The target is large ribosomal subunit protein uL11m, from Viridiplantae.

Target sequence: MSGRTILATIRVVIPAGAAKPAPPVGPALGQHGLNIMSFCKEFNAKTAGFLPEVPVPVMITAFKDKSFEWKMRTPPTSYFVKKAAGVSSGGGRPGHGMTAAISLKHVYHIAKLKQQDEGSHHIPLISMCKSVIGAAKSMGIEVIR

Starting binder sequence: ELEEVYSIFYNFFNPEIRKIALEVYRKSSSASEFLRNLLKELERKGHGGGHLFDMIKRFYEPPVKEDLENQ

Modelled complex:
Amino acid sequence: MSGRTILATIRVVIPAGAAKPAPPVGPALGQHGLNIMSFCKEFNAKTAGFLPEVPVPVMITAFKDKSFEWKMRTPPTSYFVKKAAGVSSGGGRPGHGMTAAISLKHVYHIAKLKQQDEGSHHIPLISMCKSVIGAAKSMGIEVIR
Amino acid sequence: ELEEVYSIFYNFFNPEIRKIALEVYRKSSSASEFLRNLLKELERKGHGGGHLFDMIKRFYEPPVKEDLENQ
């Protein structure tokens, strides 16, 4: 455990089940001499239950001895908010009104789910909810009661 | 509550998992019942141990007593 020195931390977002030894994953790992194929195989296996379009944030820790560890986070808040509002990026059909709103109940459950991420479990649920609300507003999605 | 929890997870399930989740959802009357039974069915059908299973499991962990969004 404590004999390994951290060389670098690599942060990438990878579509579930779709990790390949191509950009952005290949160069990011290859830059540090890590086994790209080994990572891709393991990631794809662990994310197999997800819809392939789901973005998965990954943090890879590279060590001087060319070993690595990695962890996944829950999908980005923007993904949850967009899907809960039932809208696609770009607004949908021309000349047709769209409801771009989510309920506080959705905000609560998204925040609770995001709170499980490593490094986020200490953040109060109310603060997580405020973050989800902020993300929704930034995307033009209204939060309704 | 049950509908919100189901819809949030549904949006990132692949078709195989969606089929399982729909069956469990139809038999469930609460979010806790849905999540408990979903985890059980996923494990039984060989979908345990992945990131998806772990996300659901960590979400299912009992909330603090002051969870006001519980319906």

All structures and outcomes described here are computed predictions that have not been checked by measurement.

The first variant makes two changes to the starting binder, F12→I and F13→M, and their predicted effect is that binding gets much stronger. In helix 1, I12 keeps the contacts of F12: it packs against target F50, V54, Y79 and F80 and forms a backbone-to-backbone hydrogen bond with target L51. Position 13, in the following loop, only grazes target G49, F50 and L51 with either residue. Slimmer hydrophobic side chains may fit more comfortably, and binder M55 gains packing against target Q116, but the credit cannot be divided between the changes. Both are carried forward into the baseline, the best design so far, on which the next variant is built and against which it is judged.

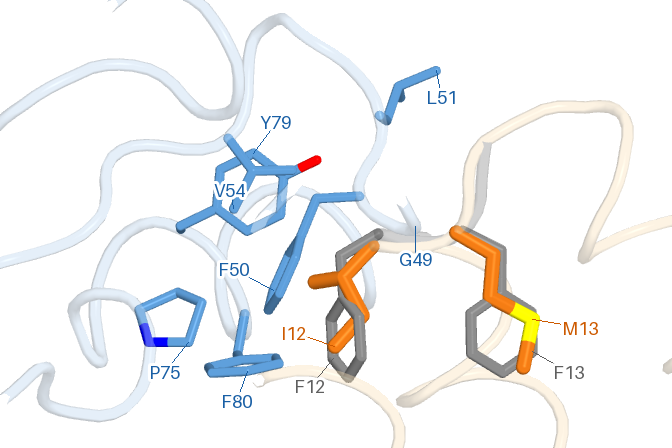
F12→I and F13→M near target F50, L51, Y79 and F80, with old side chains in gray, new ones in orange and target residues in blue. Throughout, dashed lines are the polar contacts of just the one model drawn; only those that persist from model to model count as bonds in the text.

Predicted affinity class for P62→A: essentially unaltered. This loop proline has no consistent contact with the target, and alanine only brushes target K112 and Q116. Binder E4 loses its packing with target H109, and binder M55 its contacts with target Q116, at no evident net cost. The baseline keeps P62.

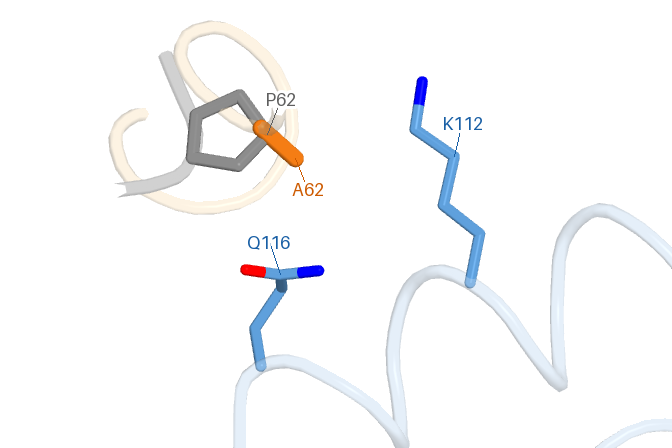
P62→A, shown with target K112 and Q116.

The E1→D variant is expected to bind the target more avidly than the baseline. At the binder's N-terminus, glutamate lightly touches target H109, while aspartate lightly touches both H109 and K105. The shorter side chain may place its negative charge more favorably near that lysine, although such faint contacts do not establish a cause. D1 joins the baseline.

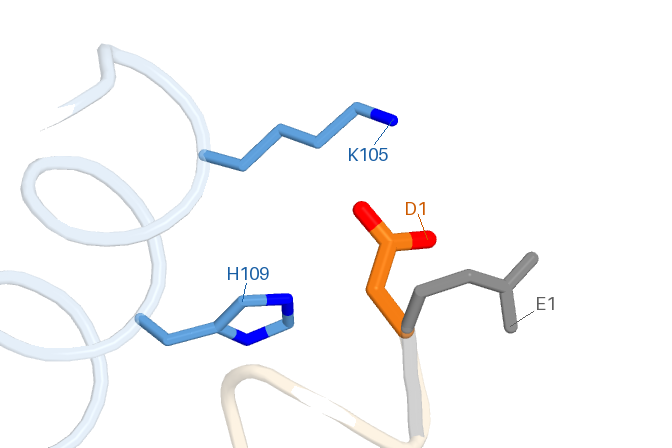
E1→D beside target K105 and H109.

The predicted effect of F59→Y is that binding gets stronger. In helix 4, phenylalanine rests against target K112 and L113. Tyrosine preserves that packing and adds a hydrogen bond to target H109, which now also hydrogen bonds with binder D1. The gain plausibly comes from adding a hydroxyl within reach of a polar partner while keeping the aromatic ring. Y59 is carried forward.

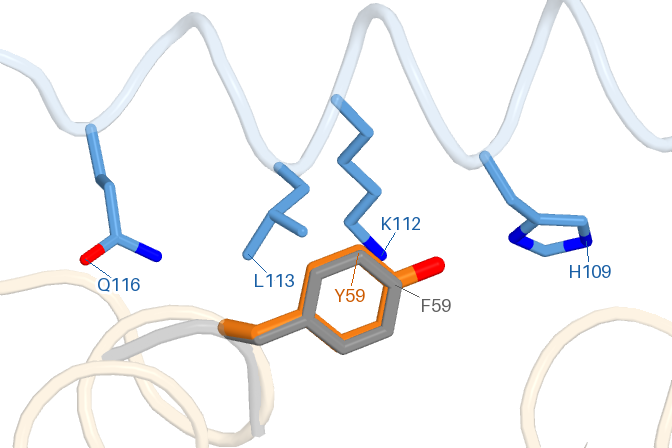
F59→Y with target H109, K112 and L113.

Predicted affinity class for V5→P together with M55→K: compromised. Proline still packs against target H109 as valine does, but it lacks the backbone NH used in helical hydrogen bonding and may strain helix 1. In helix 4, K55 gains hydrogen bonds to target T74 and Q116 but gives up methionine's packing against F50, P75 and Q116. The hydrogen bonds from binder D1 to target H109 and from binder H51 to the target R73 backbone also disappear. A charge may be poorly suited to this largely hydrophobic site, though either change could be responsible. Neither is kept.

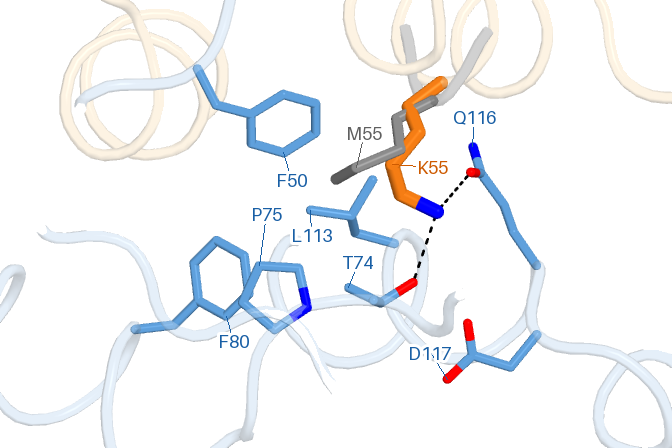
M55→K among target F50, T74, P75, L113 and Q116.

The M13→Q variant is predicted to bind far less avidly than the baseline. Methionine makes only glancing contact with target G49, F50 and L51, yet with glutamine the binder cannot be placed reliably on the target, so there are no new contacts to compare. One possibility is that a nonpolar side chain here helps shape the loop between binder I12 and N14, which both hydrogen bond to the target backbone. M13 stays.

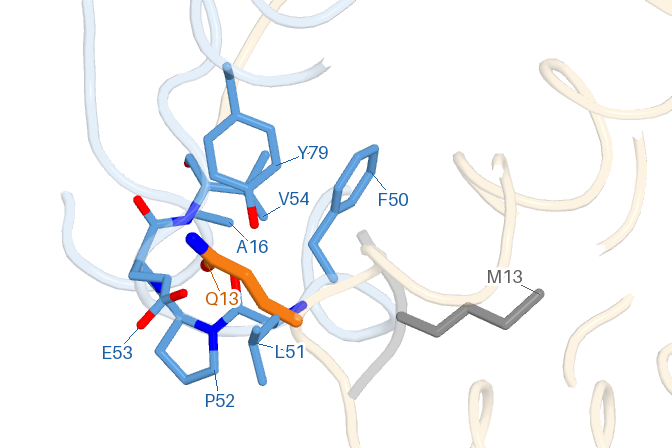
M13→Q, with the variant laid onto the baseline's pose, near target F50, L51 and V54.

With I8→V, binding is expected to get neither stronger nor weaker. From helix 1, isoleucine reaches target F80, H106, H109 and I110. Valine, one carbon smaller, retains only the F80 contact, while binder S7 gains a hydrogen bond to target H106 that may offset the lost packing. The baseline keeps I8.

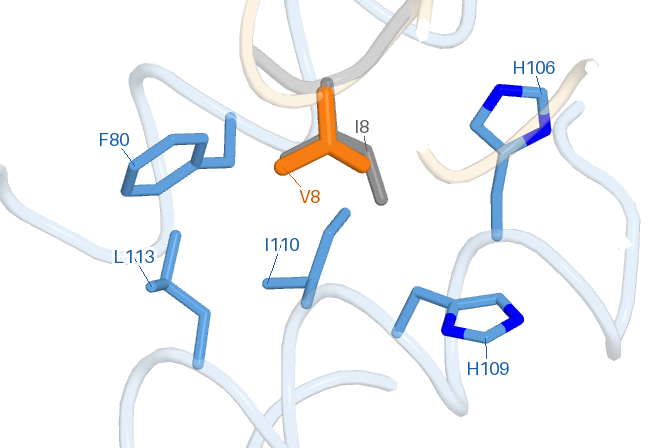
I8→V facing target F80, H106, H109 and I110.

Predicted affinity class for N11→E with Y59→L: severely compromised. In helix 1, E11 keeps the backbone hydrogen bond to target Y79 and the packing against K83, without forming a salt bridge to that lysine. L59 retains contact with target K112 but loses L113 and the hydrogen bond to H109. Binder D1 rearranges, gaining a salt bridge to target K105, and binder M55 loses its backbone hydrogen bond to target Q116. The contacts point toward the missing tyrosine, but the glutamate may contribute too. Both changes are dropped.

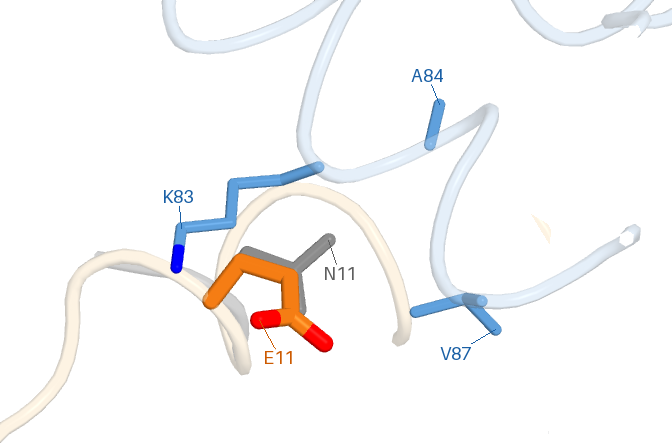
N11→E near target K83, A84 and V87.

The I8→W variant is expected to bind much less avidly than the baseline. Tryptophan keeps target F80, H109 and I110 and exchanges H106 for L113. Binder D1 loses its hold on target K105 and H109, while a salt bridge appears between binder E4 and target K105, and a backbone hydrogen bond between binder Y59 and target K112. The bulky ring probably crowds the site and shifts the start of helix 1, so new contacts need not signal a better fit. I8 stays.

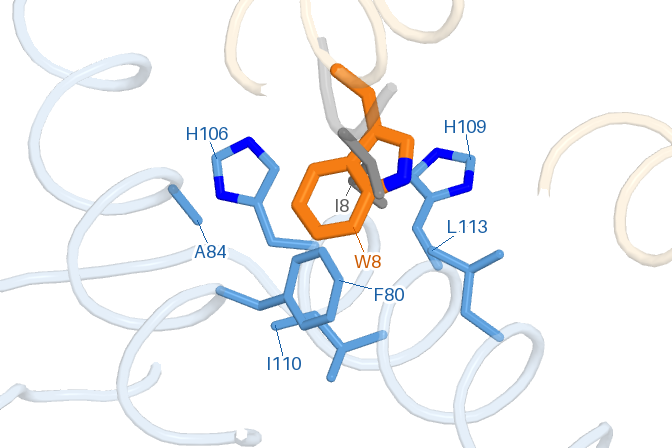
I8→W among target F80, H106, H109, I110 and L113.

The predicted effect of G50→W is that binding stays about the same. This loop glycine just brushes target K46, whereas tryptophan lies against target A48 and G49. Binder D1 also stops packing against target K105. There appears to be room for a large ring here, but perhaps too little burial to reward it. The change is not kept.

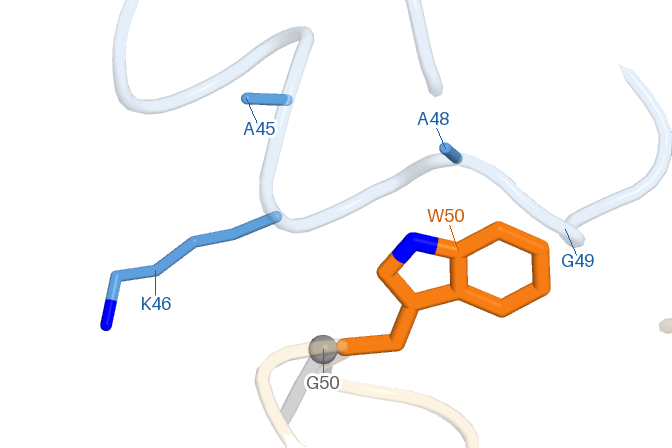
G50→W beside target K46, A48 and G49.

Predicted affinity class for D67→E: unaltered. Neither acid makes lasting contact with the target from this position in helix 5, so it is reasonable that an extra carbon with the same charge matters little. The baseline keeps D67.

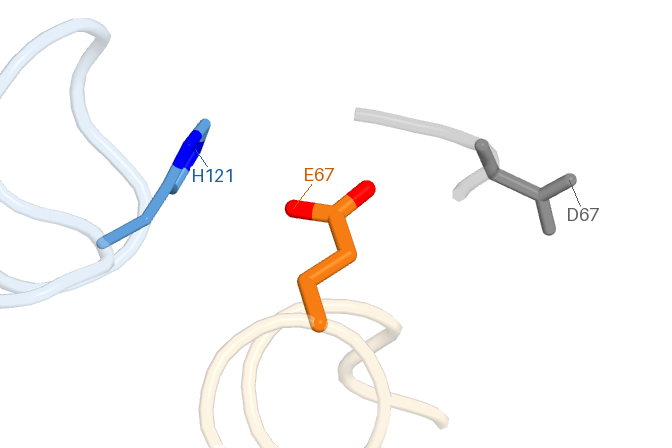
D67→E and target H121, with the old binder laid onto the new pose.

The variant carrying Y59→K and L68→E is predicted to bind less avidly than the baseline. K59 still hydrogen bonds to target H109 and also packs against it, but no longer rests on target K112 and L113. In helix 5, glutamate gives up leucine's contact with target H121. This suggests that the hydrogen bond from position 59 works best alongside ring packing, although the loss at position 68 could also explain the result. Neither change is adopted.

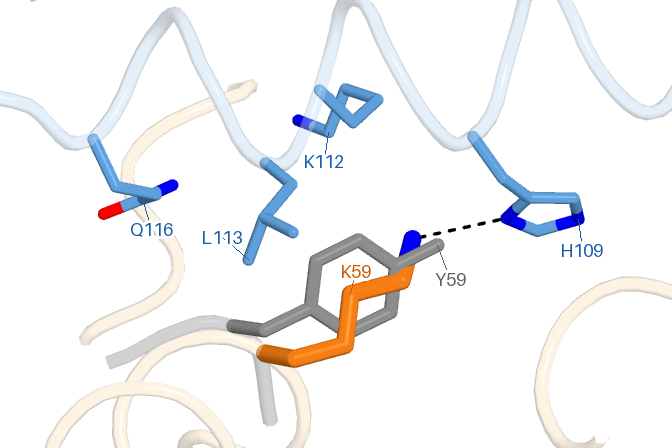
Y59→K with target H109, K112 and L113.

The expected effect of N14→H is that binding gets neither stronger nor weaker. Histidine loses this loop residue's hydrogen bond to the backbone of target A48, but keeps both the packing and the backbone-to-backbone hydrogen bond with target G49. The bond to A48 therefore seems dispensable. N14 remains in the baseline.

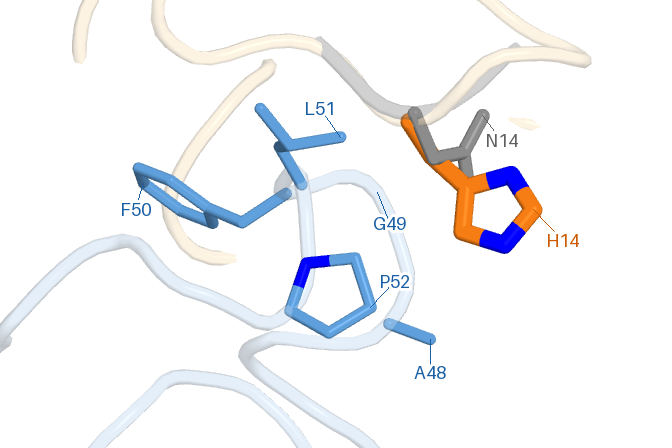
N14→H alongside target A48, G49 and F50.

Predicted affinity class for M55→L: compromised. Leucine preserves packing with target F50, T74, L113 and Q116 and the backbone hydrogen bond to Q116, but does not reach P75. Binder D1 also loses its packing against target K105. Since both side chains are hydrophobic, shape is the likelier explanation: long, unbranched methionine may fill the site more completely. M55 stays.

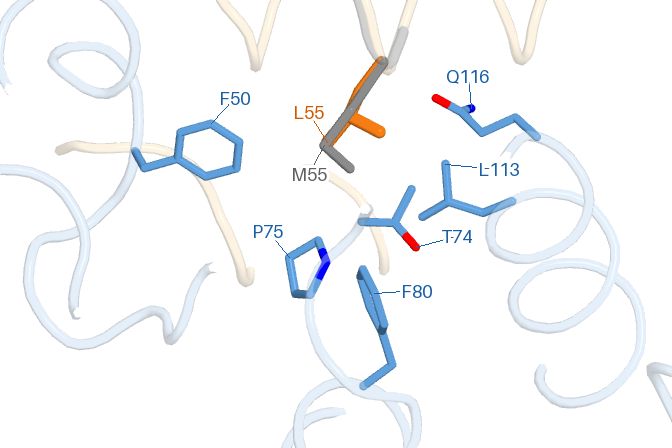
M55→L among target F50, T74, P75 and L113.

The variant combining M13→Y and P15→D is expected to bind far less avidly than the baseline. Tyrosine skims target G49, F50 and L51 just as methionine does, and aspartate, at the start of helix 2, loses proline's faint touch on target L51. Binder N14 loses its hydrogen bond to target A48, and binder D1 its packing with target K105, but earlier variants tolerate each of those losses. The contacts do not explain so large a drop, and either change might disturb the shape of the binder's loop. Both are discarded.

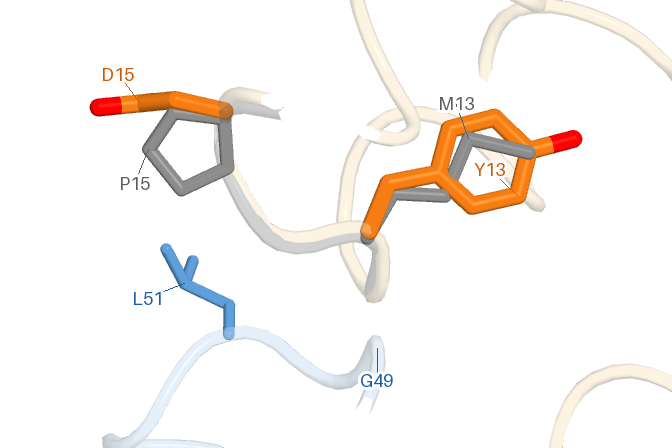
M13→Y and P15→D near target G49 and L51.

The predicted effect of N11→M is that binding stays much as it is. Methionine keeps the backbone hydrogen bond to target Y79 and extends the packing from K83 to F80 and A84. Meanwhile binder I8 loses target F80 and I110 and picks up L113, so packing seems to be redistributed with little net benefit. The baseline keeps N11.

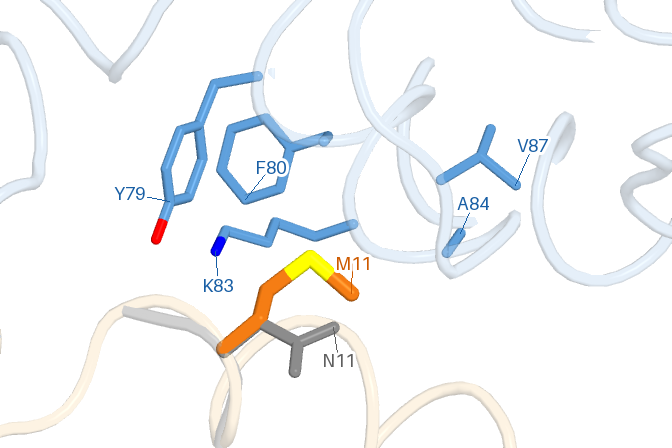
N11→M facing target Y79, F80, K83 and A84.

Predicted affinity class for M55→F: compromised. The ring keeps target F50, T74 and P75 and adds M72, but no longer packs against L113 or Q116, though the backbone hydrogen bond to Q116 survives. Nearby, binder H51 gains contact with target K46 and loses its hydrogen bond to the target R73 backbone. A rigid ring apparently cannot span the site as flexible methionine does. M55 is retained.

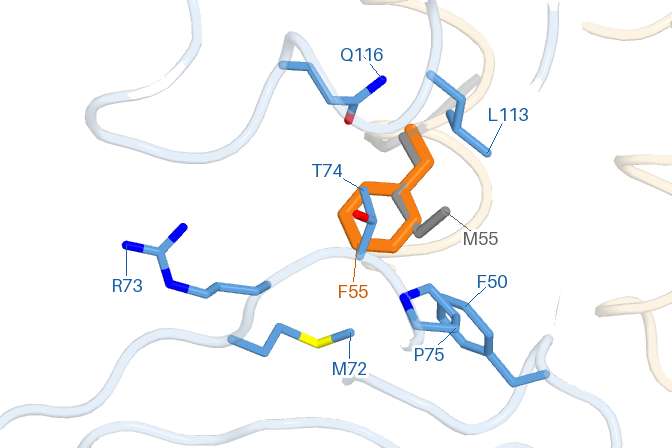
M55→F among target F50, M72, P75, L113 and Q116.

The variant with V5→S and N14→L is predicted to bind less avidly than the baseline. Serine barely reaches target H109, against which valine packs. L14 keeps the contacts with target G49 and trades the hydrogen bond to A48 for packing against F50. Because N14→H tolerates losing that bond, the smaller, polar residue at position 5 is a plausible cause, but neither change is tested alone. Neither is kept.

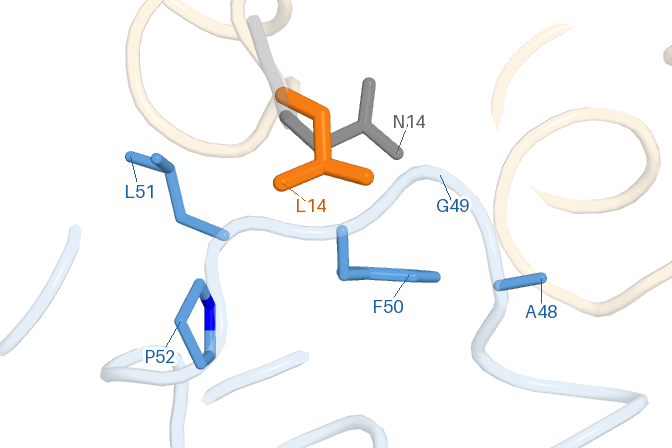
N14→L alongside target A48, G49 and F50.

The best design overall carries E1→D, F12→I, F13→M and F59→Y. It is predicted to bind far better than the starting binder, and its interface is modelled with confidence.

Final binder sequence: DLEEVYSIFYNIMNPEIRKIALEVYRKSSSASEFLRNLLKELERKGHGGGHLFDMIKRYYEPPVKEDLENQ

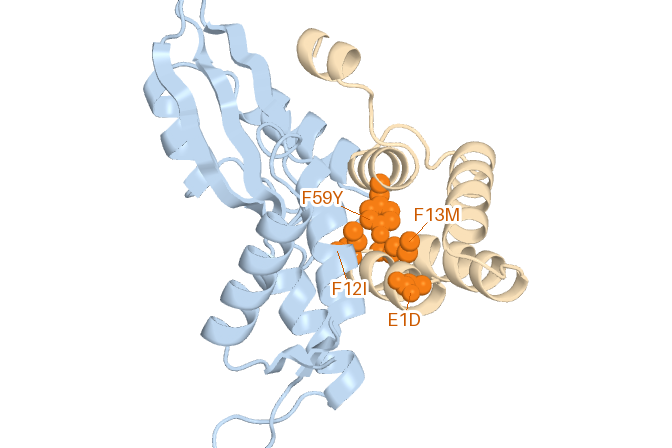
The whole final complex, with the target in pale blue, the binder in pale orange and the side chains that differ from the start as orange spheres.

Against this target, the predictions favor closely fitted hydrophobic side chains on helices 1 and 4, supported by hydrogen bonds. On helix 1, binder I12 covers target F50, V54, Y79 and F80, and position 8 suits isoleucine or valine against target F80. On helix 4, methionine is the best residue tried at position 55, spanning target F50, T74, P75, L113 and Q116. Position 59 favors tyrosine, which combines packing against target K112 and L113 with a hydrogen bond to H109.

Around this core, the predictions favor aspartate at position 1, near target K105 and H109, and methionine at position 13, despite its slight contact. Binder I12, N14 and H51 pair their backbones with those of target L51, G49 and K46, respectively. Binder positions 11, 14, 50, 62 and 67 each tolerate the single change tried there, without benefit.

The predictions argue against tryptophan at position 8, glutamine at 13, and leucine or phenylalanine at 55. Less certainly, because the evidence comes from paired changes, they also discourage proline or serine at 5, lysine at 55, loss of the aromatic ring at 59, and tyrosine at 13 together with aspartate at 15.